Variants of a nanobody against a DUF4439 domain-containing protein from Arachnia

Target, the DUF4439 domain-containing protein: MSALSAAVTELSGAVSRQSDPWRAAALAQTSAWQGRLLATDPLVGGEPVFPEASPSPSVSQSSDPGVGLTAATQLVMDAATKALEEAQHQPMRLLHLSVLLAAKGLTNPDALPGEVTNEPYQYQDVADKTALGTALTHVWALLQALEKGLGLTPPKDPQHAVLLARHTELKDLRDRLIAMLGTDRPRQDGHYELPSITDAASLQAAQTVLELKLLDGLAGAVAAAGEKDWLNEALAQVPHVQALGGKLPAWPGWVHS

Starting nanobody, numbered sequentially along the chain: EVQLVESGGGLVQPGGSLRLSCAASGFLSDIVAYIGWVRRAPGKGEELVARIGVYYELTYYADSVKGRFTISADISKNTAYLQMNSLRVEDTAVYYCARFRIADASSLSAYIWGQGTLVTVSS

A model of the two together, with the target as the first chain:
Amino acid sequence: MSALSAAVTELSGAVSRQSDPWRAAALAQTSAWQGRLLATDPLVGGEPVFPEASPSPSVSQSSDPGVGLTAATQLVMDAATKALEEAQHQPMRLLHLSVLLAAKGLTNPDALPGEVTNEPYQYQDVADKTALGTALTHVWALLQALEKGLGLTPPKDPQHAVLLARHTELKDLRDRLIAMLGTDRPRQDGHYELPSITDAASLQAAQTVLELKLLDGLAGAVAAAGEKDWLNEALAQVPHVQALGGKLPAWPGWVHS
Amino acid sequence: EVQLVESGGGLVQPGGSLRLSCAASGFLSDIVAYIGWVRRAPGKGEELVARIGVYYELTYYADSVKGRFTISADISKNTAYLQMNSLRVEDTAVYYCARFRIADASSLSAYIWGQGTLVTVSS
Repeated sequence: MSALSAAVTELSGAVSRQSDPWRAAALAQTSAWQGRLLATDPLVGGEPVFPEASPSPSVSQSSDPGVGLTAATQLVMDAATKALEEAQHQPMRLLHLSVLLAAKGLTNPDALPGEVTNEPYQYQDVADKTALGTALTHVWALLQALEKGLGLTPPKDPQHAVLLARHTELKDLRDRLIAMLGTDRPRQDGHYELPSITDAASLQAAQTVLELKLLDGLAGAVAAAGEKDWLNEALAQVPHVQALGGKLPAWPGWVHS
Repeated sequence: EVQLVESGGGLVQPGGSLRLSCAASGFLSDIVAYIGWVRRAPGKGEELVARIGVYYELTYYADSVKGRFTISADISKNTAYLQMNSLRVEDTAVYYCARFRIADASSLSAYIWGQGTLVTVSS
């Protein structure tokens, strides 16, 4: 059993000692992770074989107090970081990164974990700059949504300063992505297809969707490029999703089918 | 261990004002915290009065209190505040500070509760 799979077992134990509905949602995620992490396929032709889902072992309540939730979550994050660094191909890198990101989300007990609605799949590695370009298009869409939201929010509203601060952070991220991409950057669209934004509630809903898409794009960039700065950005993206009321899926970074 | 320590409350005449405070230990330092107030009037069930997501300042108010009550949070002090203006007799209740899961605007998402603070609005 890998170090990551062992850490997920410990986390499942800690999660089992929590209360519903958080416990049920978190256990569904850790079980989904184990189903992929316990599967082992031999290498075929020297290429890594993407693991198929397998039945997860049942998590039984133990009289052993085990580690607490915070410590167990950190064990998973540490083991997932190592597994990410060791993986050679993008589907395996993204598999381990998704566990890292979703486990980061479990460090906040206020945030209800998302349902297990997506699923990892095998794909061919993409170019680093293609993945970074996808992340940049998500930053542009999010900036446009925030600009609309700032126009609808009176300057005296306390939310206005918070939205402006986020807009500033995203401009900095945009500029770093543009610098990395140089002439390989995608063309910026003048208008992005955004959810309707007409008031504070629709802004929150739209921003939540777009912050999740940015998390997916940053995860793809980390899987492709492997740069530590992008990993730090992806980790920092998690609380931005959660602070809006967004729920992290079990497999952040994977497209929902 | 998370605790919510409430203060404020008391007796006030209709049209008066009160400010409730809720100091949290430990958990409000995370930017994702949601905190607010649930009230219980005699012989009635629970009503979510107000809730705030502290980072984006995302607020919810019950229809019965909109325009009269204002919720705010100070992350640096780990404290939330409920400013209650234009108080009415029907606002008489025990007010409980609570931490909320992010899922919805109902009192059912509250999972950590303060001790409760009595507010009485009476001539």

All structures, and every judgment that a mutation strengthens, weakens or preserves binding, are computed rather than measured.

(1) Binder mutation V32->G has a strongly unfavorable predicted effect on binding. In the starting design, the first incumbent, this CDR1 valine rests against target N108, P239 and Q242. Glycine removes the side chain and frees the backbone, which may explain why the variant has no reliable placement on the target.

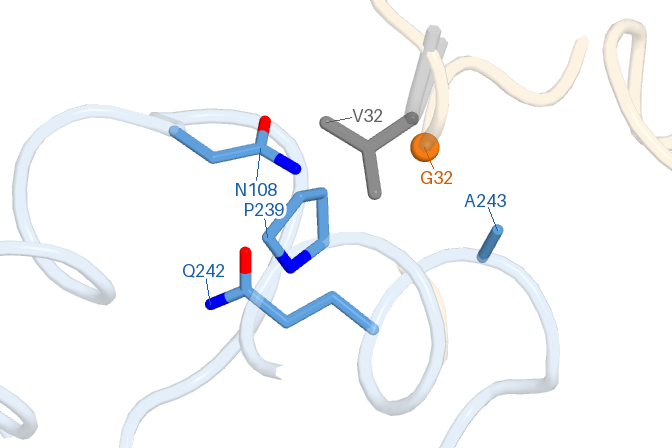
V32->G beside target N108, P239 and Q242, with the old side chain gray, the new one orange and target residues blue. Only one of the repeated predictions is pictured each time, with dashes for its possible hydrogen bonds; the description keeps to bonds found in a majority of the models.

(2) With V32->G, Y55->L and E57->G present, the binder's hold is expected to loosen greatly. Besides removing the valine, the variant replaces two CDR2 residues: Y55, which lies against target V162 and H240, and E57, which meets target P158. No dependable complex emerges. Since V32->G is already damaging alone, the cost of the other two mutations is unclear.

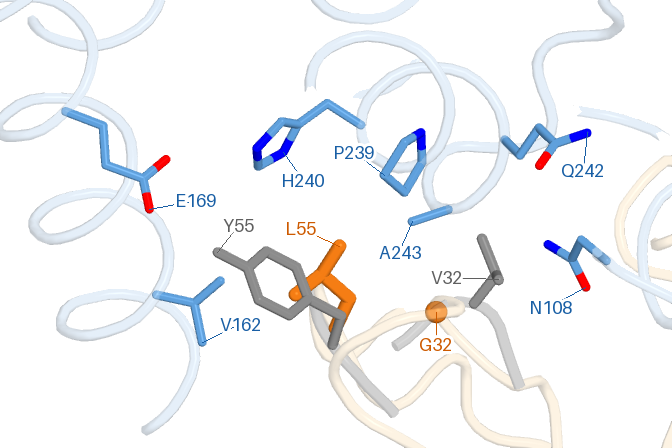
V32->G and Y55->L near target N108, V162, P239 and H240.

(3) The variant carrying I31->R, E57->R and L108->A is a stronger predicted binder and becomes the incumbent. Binder position 31 exchanges packing on target P239 for a salt bridge to E169 and a hydrogen bond to H240. Binder R57 keeps the contact with target P158, while position 108 in CDR3 has no stable contact before or after. The backbone of binder Y56 also gains a hydrogen bond to target Q159. The added polar contacts may help, but no mutation can be credited individually.

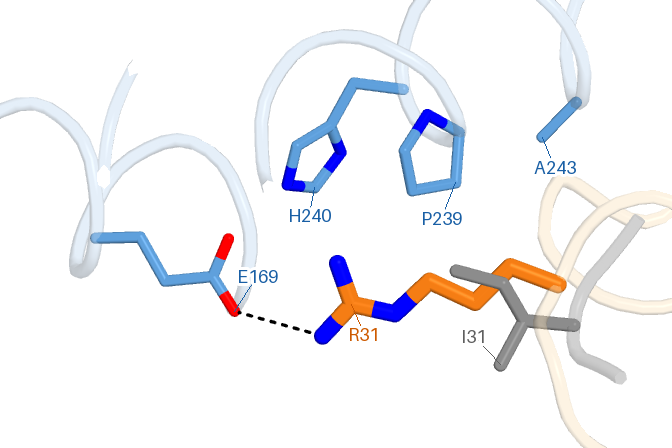
I31->R with target E169, P239 and H240.

(4) Y55->R is flagged as probably far looser than the incumbent in the modelling. The tyrosine packs against target V162, and the arginine variant cannot be placed with confidence. A flexible, charged side chain is likely a poor substitute for a ring on this nonpolar surface.

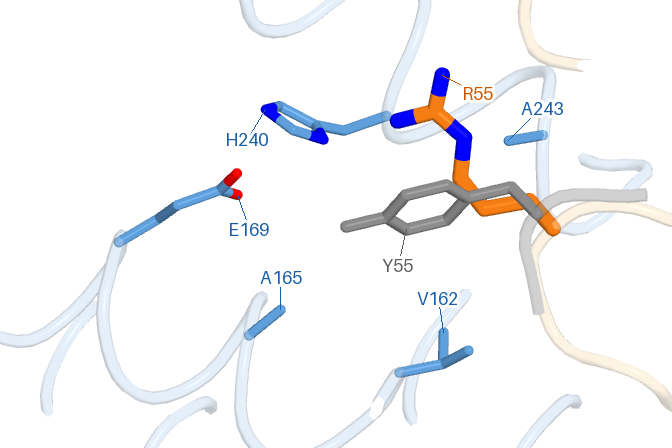
Y55->R with target V162, E169 and H240.

(5) For F27->M, R57->Y and F100->Y, the computed verdict is strongly unfavorable. In the incumbent, F27 of CDR1 lies on target P109, R57 lies on target P158, and F100 of CDR3 only grazes target D110. The variant yields no trustworthy complex, and these contacts do not identify the cause.

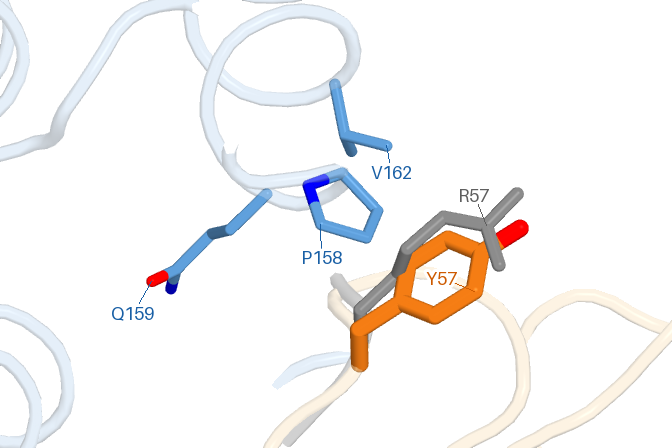
R57->Y with target P158, Q159 and V162.

(6) The change is Y34->W with L58->S, and the prediction is destabilizing for binding. In CDR1, Y34 hydrogen-bonds to the target backbone at A243 and G245, whereas W34 here only brushes that region. In CDR2, S58 keeps contact with target Q204 and adds a hydrogen bond to it, but loses the leucine's packing on L244. Either loss could outweigh a new contact between binder V32 and target A243.

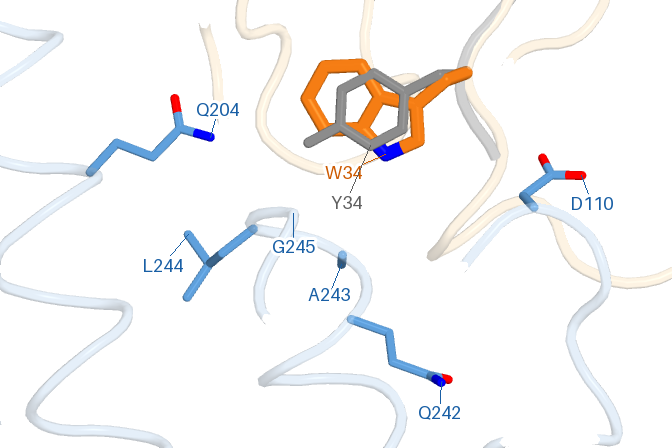
Y34->W with target D110, A243, L244 and G245.

(7) Y56->R, R101->K and A105->S together have a strongly unfavorable predicted effect, leaving no credible bound arrangement. Binder Y56 covers target V162, A243 and L244 and hydrogen-bonds to Q159 and Q207. In CDR3, R101 forms a salt bridge with target D20, packs against W22, D110 and L112, and bonds to the P109 backbone. Lysine keeps the charge but lacks the flat guanidinium group. Binder A105 scarcely reaches target Q204, so the other two mutations are likelier causes.

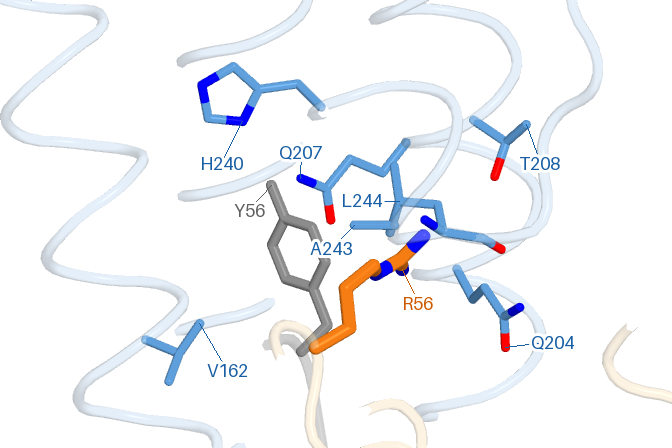
Y56->R laid onto the incumbent's pose, with target V162, Q207, A243 and L244.

(8) Provided D30->N and V32->L are present, the binder's hold is predicted to loosen. Binder position 30 loses a marginal contact with target N108. L32 retains the valine's partners and adds target A243, but binder Y56 loses its backbone hydrogen bond to target Q159. The larger leucine may shift the neighboring loop, although its effect is not isolated.

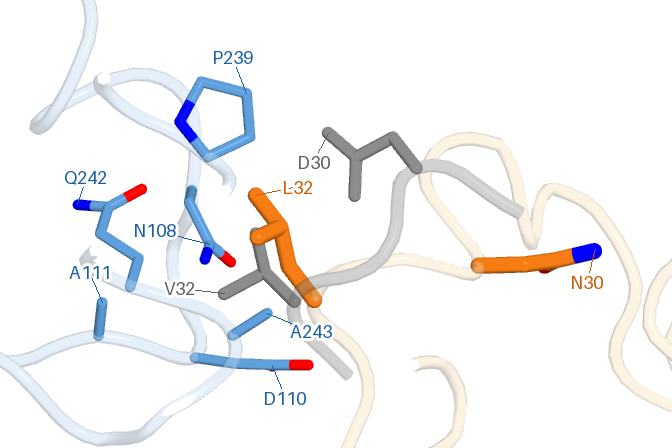
V32->L and D30->N with target N108, P239, Q242 and A243.

(9) As a variant of the incumbent, Y34->L with L58->W is a weaker predicted binder. L34 has no hydroxyl to offer the target backbone at A243 and G245, and makes no lasting contact. W58 still packs against target Q204 and L244. The visible loss is thus at binder position 34, though the bulk of W58 may also matter.

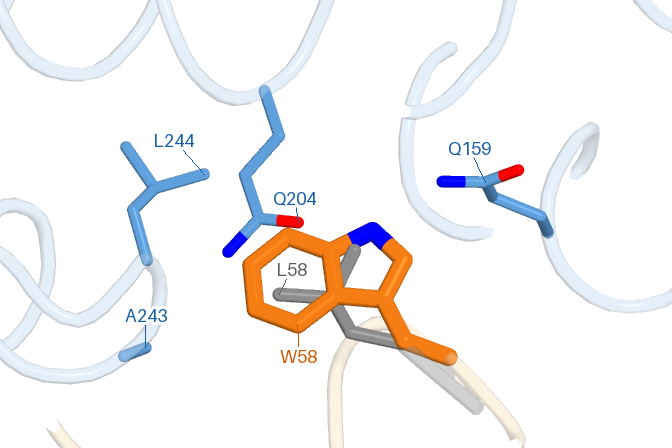
L58->W with target Q159, Q204 and L244.

(10) The combination R31->N, Y34->W and Y111->G is predicted to be far looser than the incumbent, with no reliable placement. Neutral asparagine cannot keep the salt bridge to target E169, and tryptophan lacks the tyrosine hydroxyl. Glycine removes a CDR3 side chain that both packs against and hydrogen-bonds to target D110. The three effects cannot be separated here.

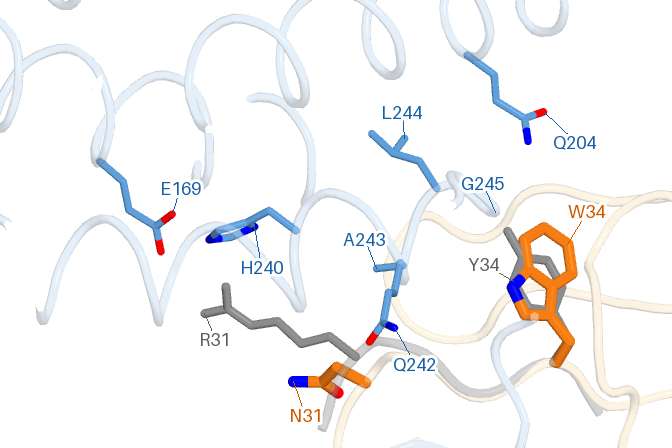
Y34->W and R31->N with target E169, H240, A243 and G245.

(11) For R99->H, the computed binding verdict is strongly unfavorable. This CDR3 arginine forms a salt bridge with target D110. Histidine is shorter and mostly uncharged at neutral pH, so loss of that pairing plausibly explains the absence of a convincing complex.

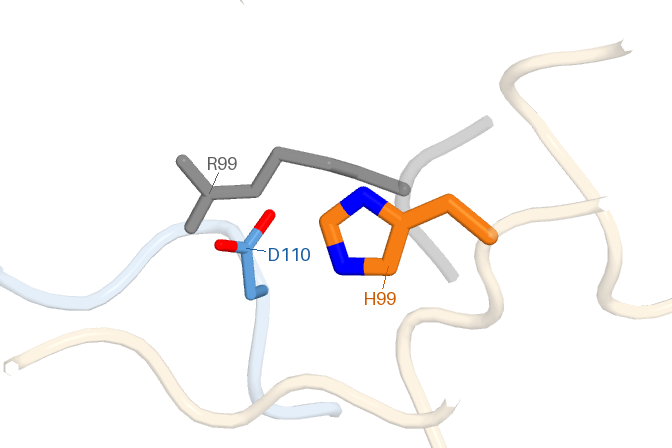
R99->H with target D110.

(12) The change is F27->R with R101->G, and the prediction is severely destabilizing for binding. The variant gives up the ring that lies on target P109, along with the arginine that reaches target D20, W22, P109, D110 and L112. Its binding geometry is unresolved, perhaps because both mutations withdraw contacts from the same target loop.

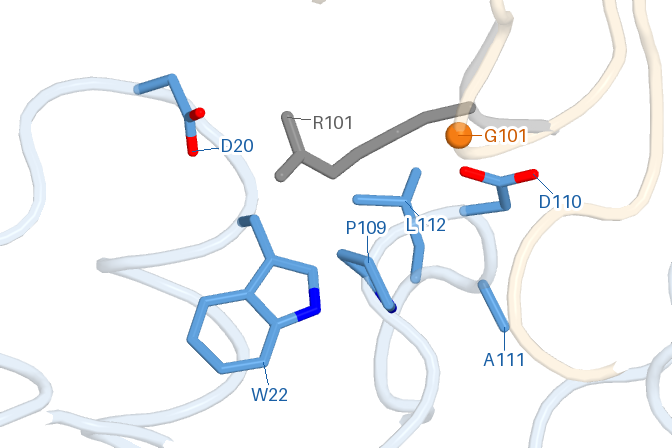
R101->G laid onto the incumbent's pose, with target D20, W22, P109 and L112.

(13) V32->G, Y55->L and D104->S have a strongly unfavorable computed effect, and no well-defined complex results. Binder D104 in CDR3 has no persistent target contact. The likelier causes are loss of the valine against target N108, P239 and Q242, and possibly of the ring against V162.

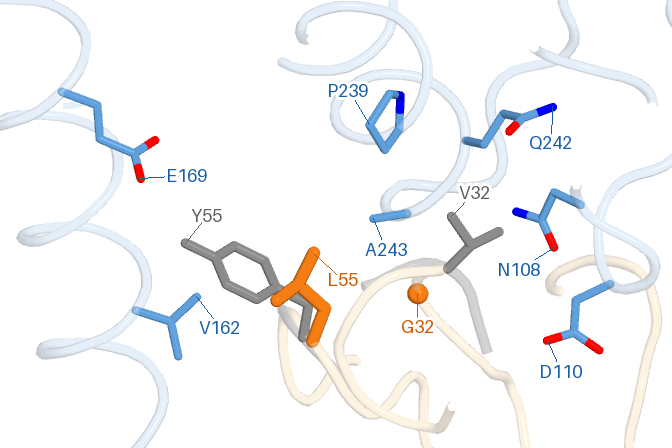
V32->G and Y55->L with target N108, V162, P239 and Q242.

(14) With I102->G present, the binder's hold is expected to tighten, and this variant becomes the incumbent. The CDR3 isoleucine packs against target G245, whereas glycine makes a backbone-to-backbone hydrogen bond with target D110. Binder Y34 gains a bond to the target Q242 backbone and binder Y56 reaches target L163, while binder R101 stops packing on D110. Removing the branched side chain may let the main chain settle more readily against the target loop.

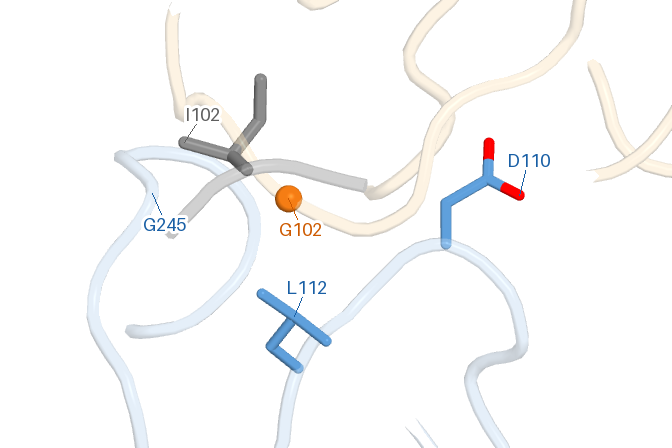
I102->G with target D110, L112 and G245.

(15) The variant carrying Y56->L and R101->V is a much weaker predicted binder and cannot be positioned reliably. Leucine lacks the ring and hydroxyl with which Y56 engages target V162, L163, Q207, A243 and L244. Valine cannot reproduce the arginine's salt bridge to target D20 or its bond to the P109 backbone. Nonpolar bulk alone appears insufficient at one or both sites.

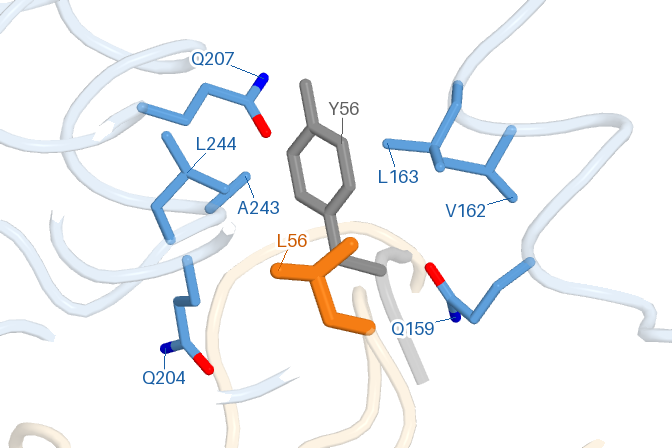
Y56->L with target V162, L163, Q207 and L244.

(16) R31->I with Y34->W is predicted to be far tighter than the incumbent and replaces it. Binder R31, which by now only hydrogen-bonds to target H240, reverts to an isoleucine lying on P239. W34 gives up the bonds to the target backbone at Q242, A243 and G245, but keeps its own backbone bond to D110 and packs against that residue. Binder V32 adds target D110 and A243, and binder Y55 trades target A243 for H240, while binder Y56 loses target L163 and Q207. Improved packing may outweigh the lost hydrogen bonds. Because Y34->W also appears in variants 6 and 10, either its value depends on its surroundings or the accompanying mutations mask it there.

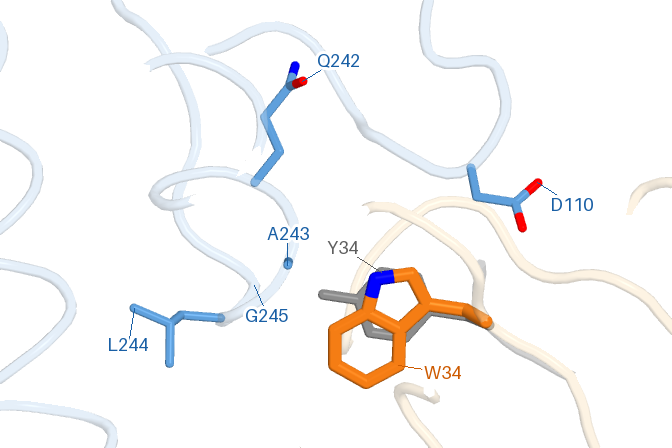
Y34->W with target D110, Q242, A243 and G245.

Variant 16 is the best overall, ranking far above the start with a confidently predicted interface. It carries Y34->W, E57->R, I102->G and L108->A.

Final sequence: EVQLVESGGGLVQPGGSLRLSCAASGFLSDIVAWIGWVRRAPGKGEELVARIGVYYRLTYYADSVKGRFTISADISKNTAYLQMNSLRVEDTAVYYCARFRGADASSASAYIWGQGTLVTVSS

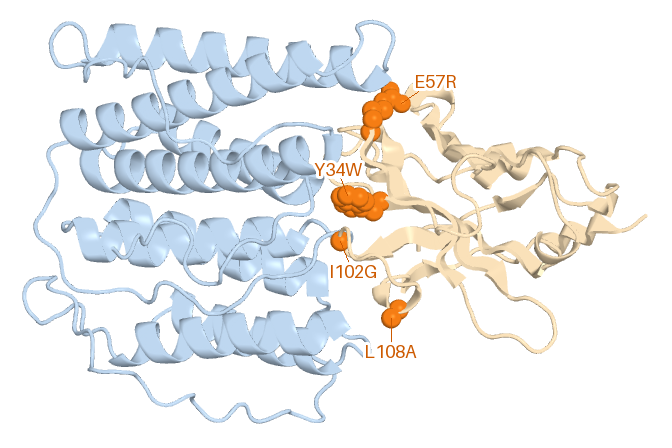
The final complex, with the target pale blue, the binder pale orange and side chains that differ from the start as orange spheres.

The predictions favor a binder that surrounds target D110, using a salt bridge from R99, a hydrogen bond from Y111, and backbone bonds from positions 34 and 102. Glycine is preferred to isoleucine at 102, and tryptophan serves well at 34 alongside a nonpolar I31. Binder R101 extends this patch to target D20, W22 and L112. On the target helices, the favored contacts are largely nonpolar: a compact binder V32 against P239 and Q242, binder tyrosines 55 and 56 over V162 and H240, and binder L58 against Q204 and L244. Binder R57 rests on target P158 and Q159.

The clearest substitutions to avoid are V32->G, Y55->R and R99->H, each strongly disfavored alone. Replacing binder Y56, L58, R101 or Y111 also accompanies weaker predicted binding, though that evidence comes only from combined mutations.